# Ranking nanobody variants against a bacterial CoA-binding protein

The target is a bacterial CoA-binding domain-containing protein.

Target sequence: MLNIQKYTDYRKLLQGITTIAIVGLSPKEARPSNMVARYLMEAGYRILPVNPGQSTILGLKCYPRLTEIAEQVDVVTIFRRSEEVYPIAEDAVRIGAKAIWMQQGIVHPEAALFAEKHGLEVIMDRCIKVEHMRIVATL

Starting nanobody: QLQLVESGGGLVQAGGSMRLSCAASGSITGYTAGWHRQAPGKQRELVAAILGGVTLYDDSVKGRFTISRDNTKNTVYLQMNSLKVEDTAVYYCARGVLTRGETKAYWGQGTQVTVSS

Predicted structure:
């Protein structure tokens, strides 16, 4: 597996964005998706939860699908099994996101290639919270 | 302009404990807080960081050092237990933010920690 994302690339991306959609954000505080969302909110990002069957998560409007978000989304962060990623990548391209970010343990090379062909940056198998903290801590 | 002041450093015997404090002149909400150290002749290195209840530690201090914060006092702490001679360094408090339109780091002046055998 080729992952060519570098520390410097993560810094450039994270400096240039405001709004992060989190696909698979759980309302349960102990779940990694919820912990990552809370971290990113405190770090100053605008968070848009995406989870079918939930209307509100962390006091925020929750969307059943990415394509129902009318405002600009800079990064689509993915907390779904790897085999579920491809249609999410398609929706991220459709809504004009700048990047898709697959969390730790989530890898989909075909979805990554598809998104990259449409101009999106792709990160796989990395926790956005951990990478953000490492960059900020070494500024 | 955010100003940071470290305190609590000094001389301690190996195996001992010490607590560092870093008081900020303003609100620290939204900032990642960190402790770094620089030993003589070495590069400054990250020791620990905290934001939103999430912590990160260098492997050399994991299990021995604990970072914590009190947002109501704008203060960050580093509890250092089981100290080793290798922990001897100047310890710096740092705060940082990284979002669109704001990338900034603030540093304290440092406090010396000396661990004697």
């Amino acid at each position: 597996m080729l992952n060519i994302q570098k520390y410097t690339d993560y810094r450039k991306l994270l400096q240039g964005i405001t709004t992060i959609a989190i696909v698979g954000l759980s309302p349960k505080e102990a779940r990694p998706s919820n912990m990552v969302a809370r971290y990113l909110m405190e770090a100053g990002y605008r968070i848009l939860p995406v989870n079918p069957g939930q209307s509100t998560i962390l006091g925020l409007k929750c969307y059943p699908r990415l394509t129902e978000i009318a405002e600009q989304v800079d990064v689509v962060t993915i907390f779904r099994r790897s085999e579920e990623v491809y249609p999410i990548a398609e929706d991220a391209v459709r809504i004009g996101a700048k990047a898709i970010w697959m969390q730790q343990g989530i890898v989909h090379p075909e979805a990554a290639l598809f998104a990259e062909k449409h101009g999106l940056e792709v990160i796989m198998d990395r926790c956005i919270k951990v990478e953000h903290m490492r960059i900020v801590a070494t500024l | 302009q955010l100003q940071l002041v470290e305190s609590g450093g000094g001389l301690v015997q190996a195996g001992g404990s010490m607590r560092l404090s870093c008081a900020a002149s303003g609100s620290i909400t939204g900032y990642t807080a960190g402790w770094h150290r620089q030993a003589p002749g070495k590069q400054r290195e990250l020791v620990a960081a905290i934001l939103g209840g999430v912590t990160l530690y260098d492997d050399s201090v994991k299990g021995r050092f604990t970072i914590s914060r009190d947002n109501t006092k704008n203060t960050v702490y580093l509890q250092m237990n089981s100290l080793k001679v290798e922990d001897t360094a100047v310890y710096y408090c740092a705060r940082g933010v990284l979002t669109r339109g704001e990338t900034k780091a603030y540093w304290g002046q440092g406090t010396q920690v000396t661990v004697s055998s």

All structures and binding changes described here are computational predictions, not laboratory observations.

## CDR2 and the CDR3 loop

Does predicted binding rise after G53S, which replaces a glycine in the binder's CDR2 that has no lasting contact with the target? No, it stays about flat.

The serine only grazes target R38. Elsewhere, binder W107 gains a hydrogen bond to the backbone of target L139, while CDR3 loses contacts with target Y45 and I17. The starting sequence remains the working design.

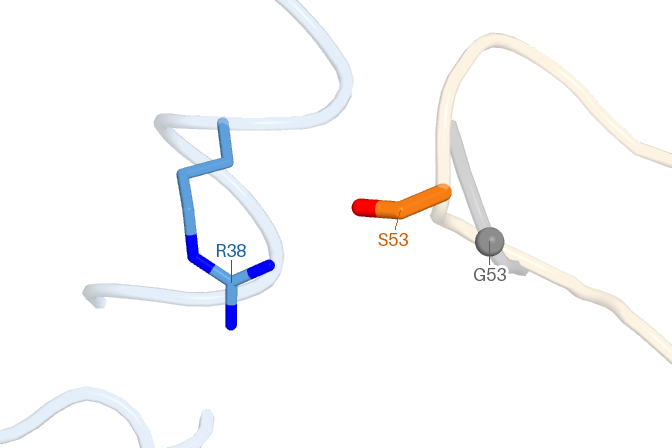
G53S is shown with target R38, with the old side chain in gray, the new one in orange and target residues in blue. Throughout, dashed lines are the polar contacts of just the one model drawn; only those that persist from model to model count as bonds in the text.

Binder L98, in CDR3, rests against target Q15, I135 and V136, and its backbone hydrogen-bonds to target Y45 and H132. Would L98K hurt how the binder sticks? Yes, it is predicted to hurt badly.

The variant cannot be placed reliably on the target and is dropped. A likely reason is that burying a charge against greasy isoleucine and valine side chains is costly.

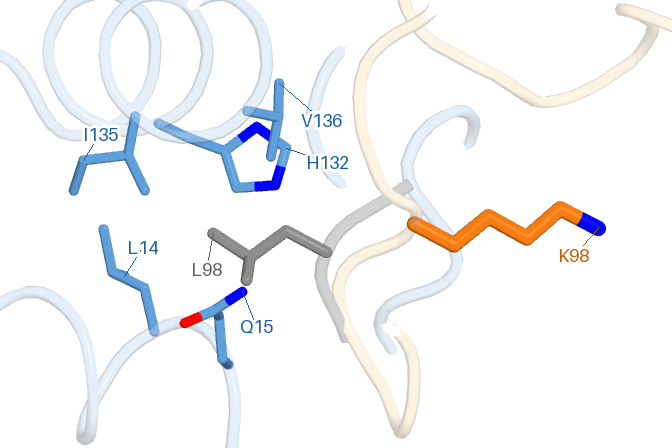
Binder L98K is shown with target L14, Q15, H132, I135 and V136.

Next door, binder T99 leans on target Y45. If we make T99L, do we lose affinity? Yes, predicted affinity falls.

No dependable bound structure emerges, so the cause is uncertain. Leucine is larger than threonine and lacks its hydroxyl, and either difference might unsettle the loop. T99 stays.

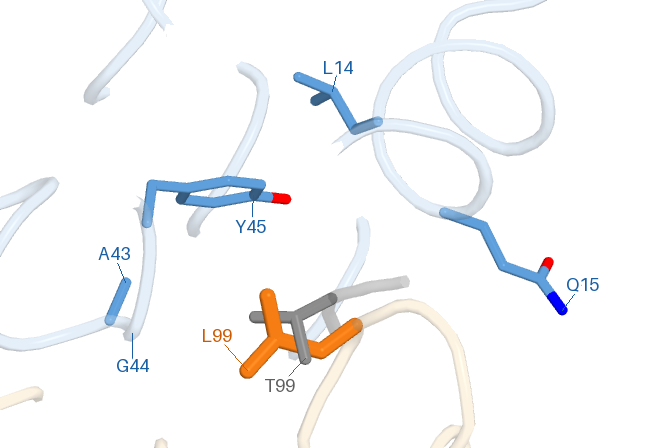
Binder T99L appears with target L14, Q15, A43, G44 and Y45.

Near the start of CDR3, binder G96 just brushes target V136. With G96S, does the binder become less sticky? No, it is predicted to become stickier.

S96 hydrogen-bonds to the backbone of target V136, near the end of a helix, and sits against target L139. Serine probably suits this spot by offering a polar partner with little bulk. G96S enters the working design.

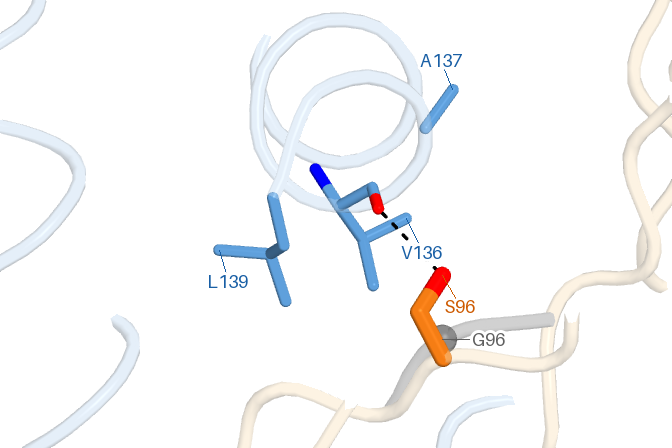
Binder G96S is drawn with target V136, A137 and L139.

## Facing the target's helices

Binder T32, in CDR1, touches target V136, while binder L98 lies against target Q15, I135 and V136 and bonds through its backbone to target Y45. How does T32W/L98M stack up against the working design? It lands far behind in predicted binding.

The modelled complex is too uncertain to read, and this design alone cannot separate the effects of the two replacements. Neither is kept.

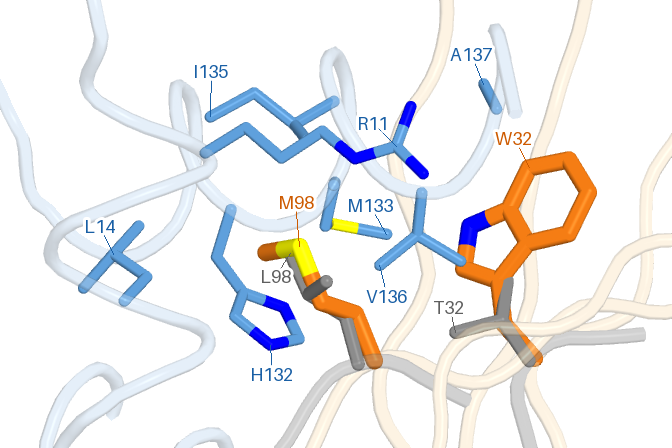
Binder T32W/L98M is shown among target residues including L14, H132, M133, I135 and V136.

In CDR2, binder L51 nestles against target Y39, E42, A43 and M133. Does binding rise after L51Y? No, the prediction is a steep fall.

No convincing binding arrangement remains. Leucine fits among helical residues here, and tyrosine's rigid ring may need more room than they allow. The working design keeps L51.

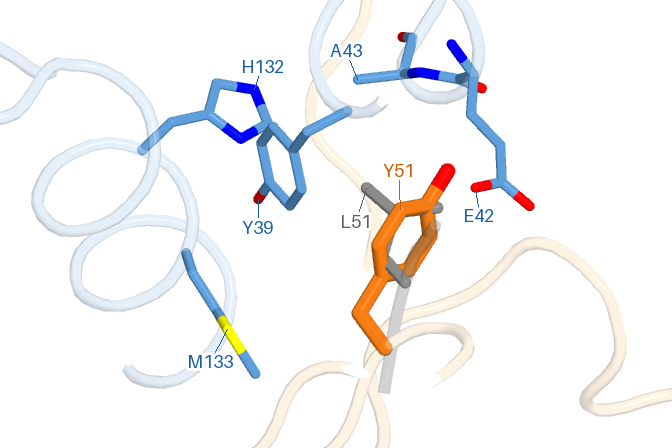
Binder L51Y appears with target Y39, E42, A43, H132 and M133.

Binder T103, in CDR3, hydrogen-bonds to target Q15 and rests on target L139. Would T103N weaken the binder's hold? Yes, it is expected to.

N103 retains both partners and adds a hydrogen bond to target R11, so the contacts do not explain the loss. An extra hydrogen bond is no guarantee of improvement, since polar groups must give up water to form one. T103 stays.

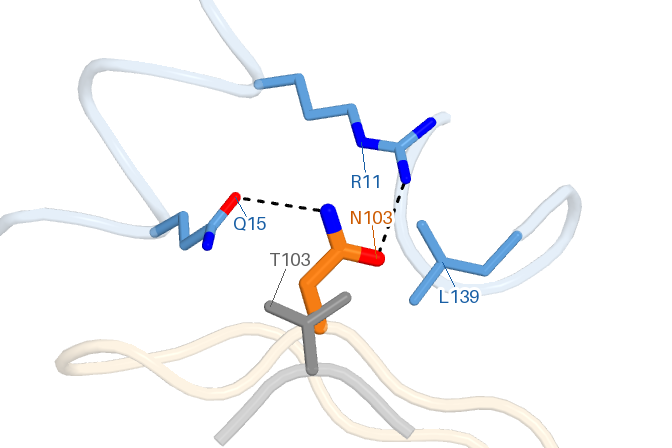
Binder T103N is drawn with target R11, Q15 and L139.

If we make T32W alone, replacing the CDR1 threonine that touches target V136, do we lose affinity? Yes, computed affinity drops sharply.

Again there is no trustworthy placement, probably because tryptophan is too large for the space beside this helix. T32W is enough to cause a large loss by itself, which leaves the effect of L98M unknown. The working design is unchanged.

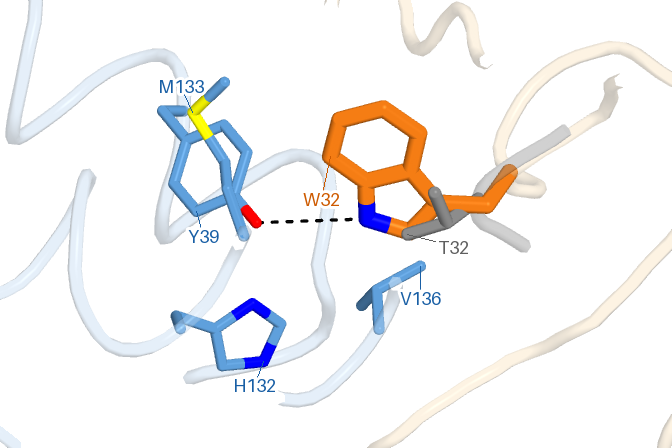
Binder T32W is shown with target Y39, H132, M133 and V136.

Binder V54, in CDR2, lies against target Y39, K129 and M133. Does V54S make the binder less sticky? No, it comes out stickier in the prediction.

S54 still touches target Y39 and M133, and now hydrogen-bonds to target K129. Its hydroxyl plausibly gives the lysine's charged tip a partner that valine cannot supply. V54S is carried forward.

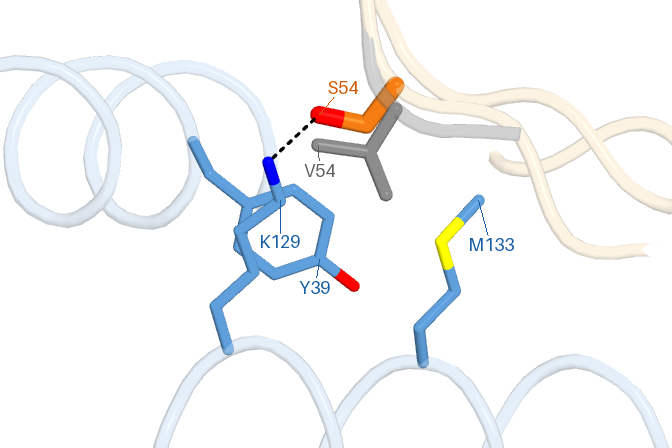
Binder V54S appears with target Y39, K129 and M133.

Back in CDR1, binder T32 still rests on target V136. How does T32V compare with the working design? It moves ahead on predicted binding.

V32 touches both V136 and A137 on the target. Nearby, binder A49 picks up target M133 as binder S54 releases it, and binder L98 loses its contacts with target H132 and I135. Valine exchanges threonine's hydroxyl for a methyl group, which likely suits this nonpolar patch without tryptophan's bulk. T32V joins the working design.

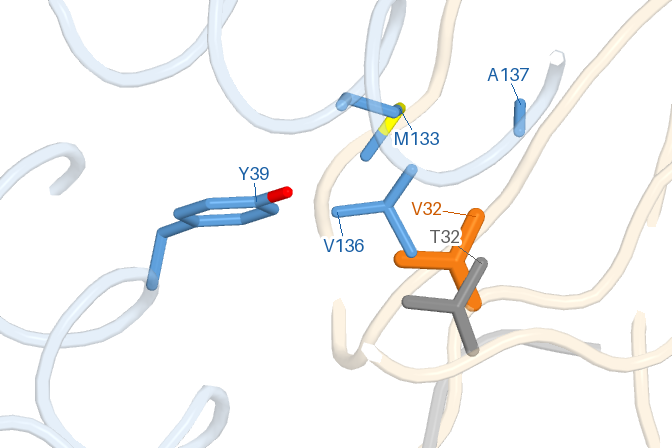
Binder T32V is drawn with target Y39, M133, V136 and A137.

## CDR3 and the neighboring loops

Binder A33, in CDR1, has no persistent target contact, and binder G101, in CDR3, only skims target Q15. Does binding rise after A33M/G101R? Yes, it is predicted to rise.

Neither M33 nor R101 settles against the target, so direct contacts offer no explanation, and neither replacement can claim the gain alone. Both go into the working design.

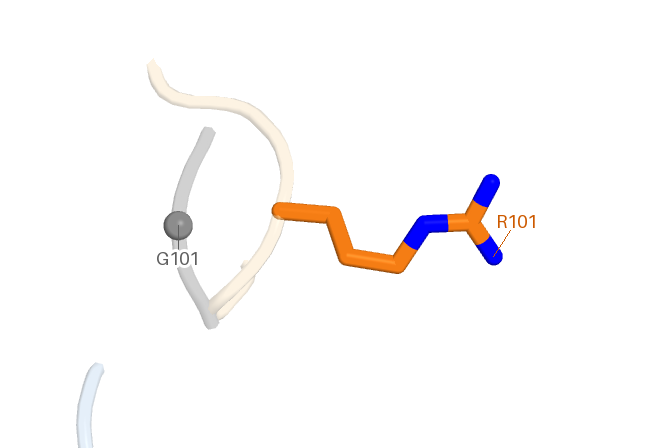
Binder G101R is shown with no target residue near enough to draw.

Binder R100, in CDR3, touches target G16 and hydrogen-bonds to its backbone, but sits near the like charge of target K98. Would R100Y hurt binding? No, the prediction shows no real effect.

Y100 forms a backbone-to-backbone hydrogen bond with target Q15 and leans on T18 in a target loop. These contacts and the relief from repulsion may roughly offset losing the grip on target G16. R100 stays.

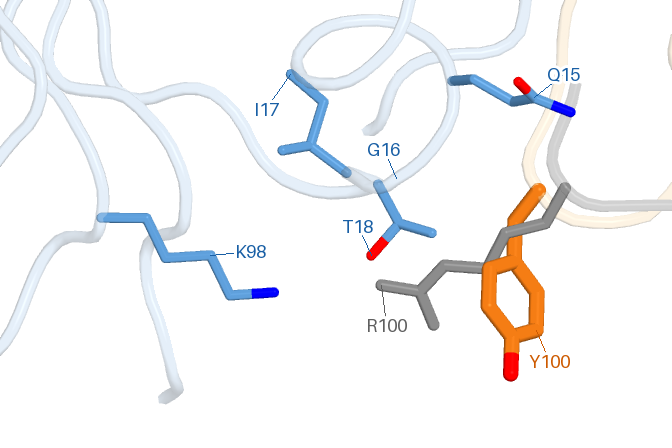
Binder R100Y appears with target Q15, G16, I17, T18 and K98.

Binder L98 now rests on target L14, Q15 and V136, while binder R100 holds target G16. If we make L98N/R100M, do we lose affinity? Yes, modelled affinity falls a long way.

The binder shifts on the target. N98 makes only glancing contacts, M100 settles against target L14, Q15, H132, I135 and V136, and binder L51 loses target E42 and A43. Methionine may be filling the greasy site that leucine vacates, pulling the binder out of position, though the two replacements are not separated here. Both are discarded.

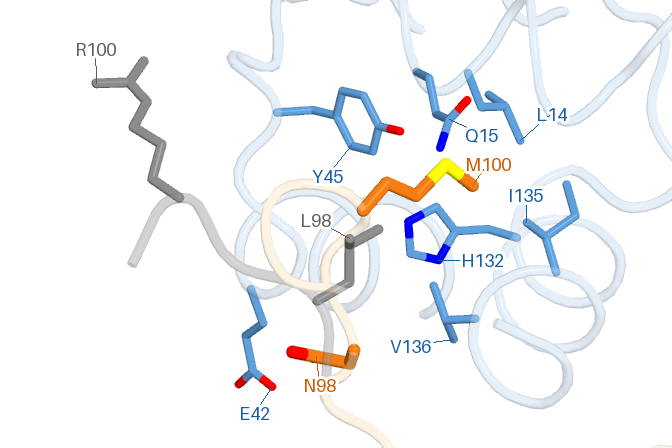
Binder L98N/R100M is shown with target residues including L14, Q15, H132, I135 and V136, with the old binder overlaid on the new pose.

Binder L51 contacts target Y39, E42 and A43, and binder S96 hydrogen-bonds to the backbone of target V136. With L51H/S96G, is the binder less sticky? Yes, it is predicted to be.

The binder moves again. H51 lies against target Y39, K129 and M133 and hydrogen-bonds to that lysine, while G96 merely brushes target V136. Undoing the earlier G96S gain probably contributes, but the histidine's own effect is unknown. L51 and S96 remain.

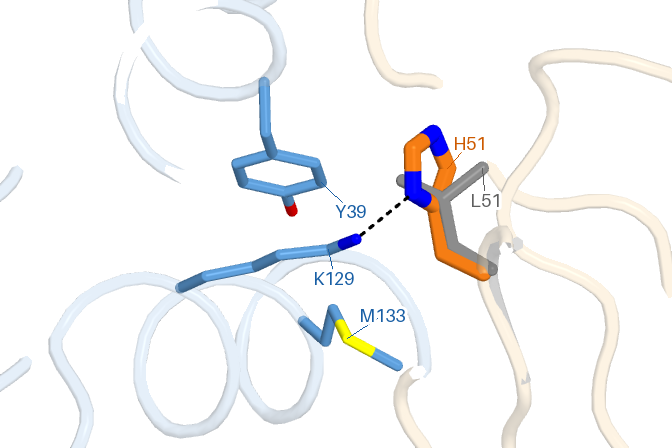
Binder L51H is drawn with target Y39, K129 and M133, with the old binder superimposed on the new pose.

In the working design, binder T99 only grazes target Q15. How does T99V stack up? It falls behind on predicted binding.

V99 makes the same faint contact, but binder R100 loses its hydrogen bond to target G16 and no longer sits near target K98. Since valine and leucine both fare worse, threonine's hydroxyl may help shape the loop. T99 is retained.

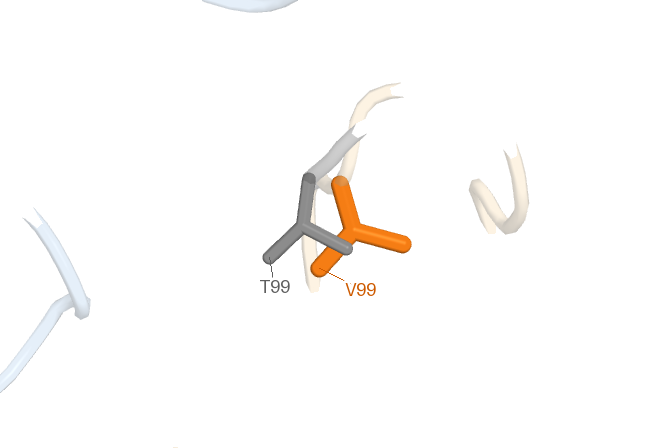
Binder T99V is shown with no target residue close enough to include.

## The whole interface

The best design of the series carries T32V/A33M/V54S/G96S/G101R. It ranks far above the start in predicted binding, and its interface is modelled with confidence.

Final nanobody: QLQLVESGGGLVQAGGSMRLSCAASGSITGYVMGWHRQAPGKQRELVAAILGGSTLYDDSVKGRFTISRDNTKNTVYLQMNSLKVEDTAVYYCARSVLTRRETKAYWGQGTQVTVSS

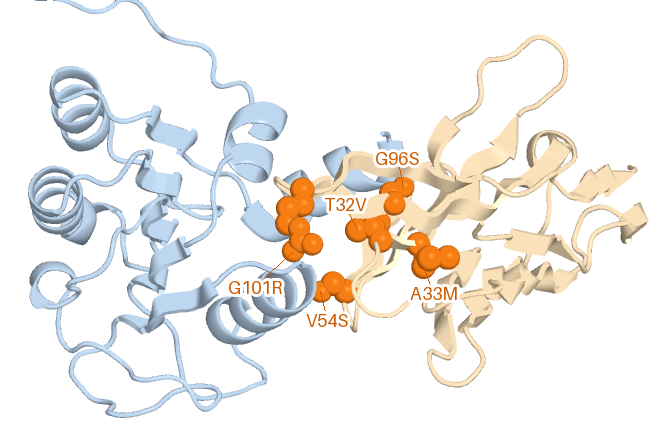
The final complex has the target in pale blue, the binder in pale orange and side chains that differ from the start as orange spheres.

The predictions favor modestly sized nonpolar side chains against this target's helices: binder V32 on target V136 and A137, binder L51 on target Y39, E42 and A43, and binder L98 on target L14, Q15 and V136. Binder H36, L46, A49 and L56 also contact the target helix running through M133 to T138, although no design varies them.

Around that core, the predictions favor small hydroxyl-bearing residues: serine at binder position 54 for target K129, serine at 96 for the backbone of target V136, and threonine at 103 for target Q15. They also prefer binder T99 and the M33/R101 pair, despite little direct contact. Binder position 53 accepts glycine or serine, and position 100 arginine or tyrosine.

The choices they disfavor in the binder are large aromatic rings at 32 or 51, lysine and perhaps other polar residues at 98, leucine or valine at 99, and asparagine at 103.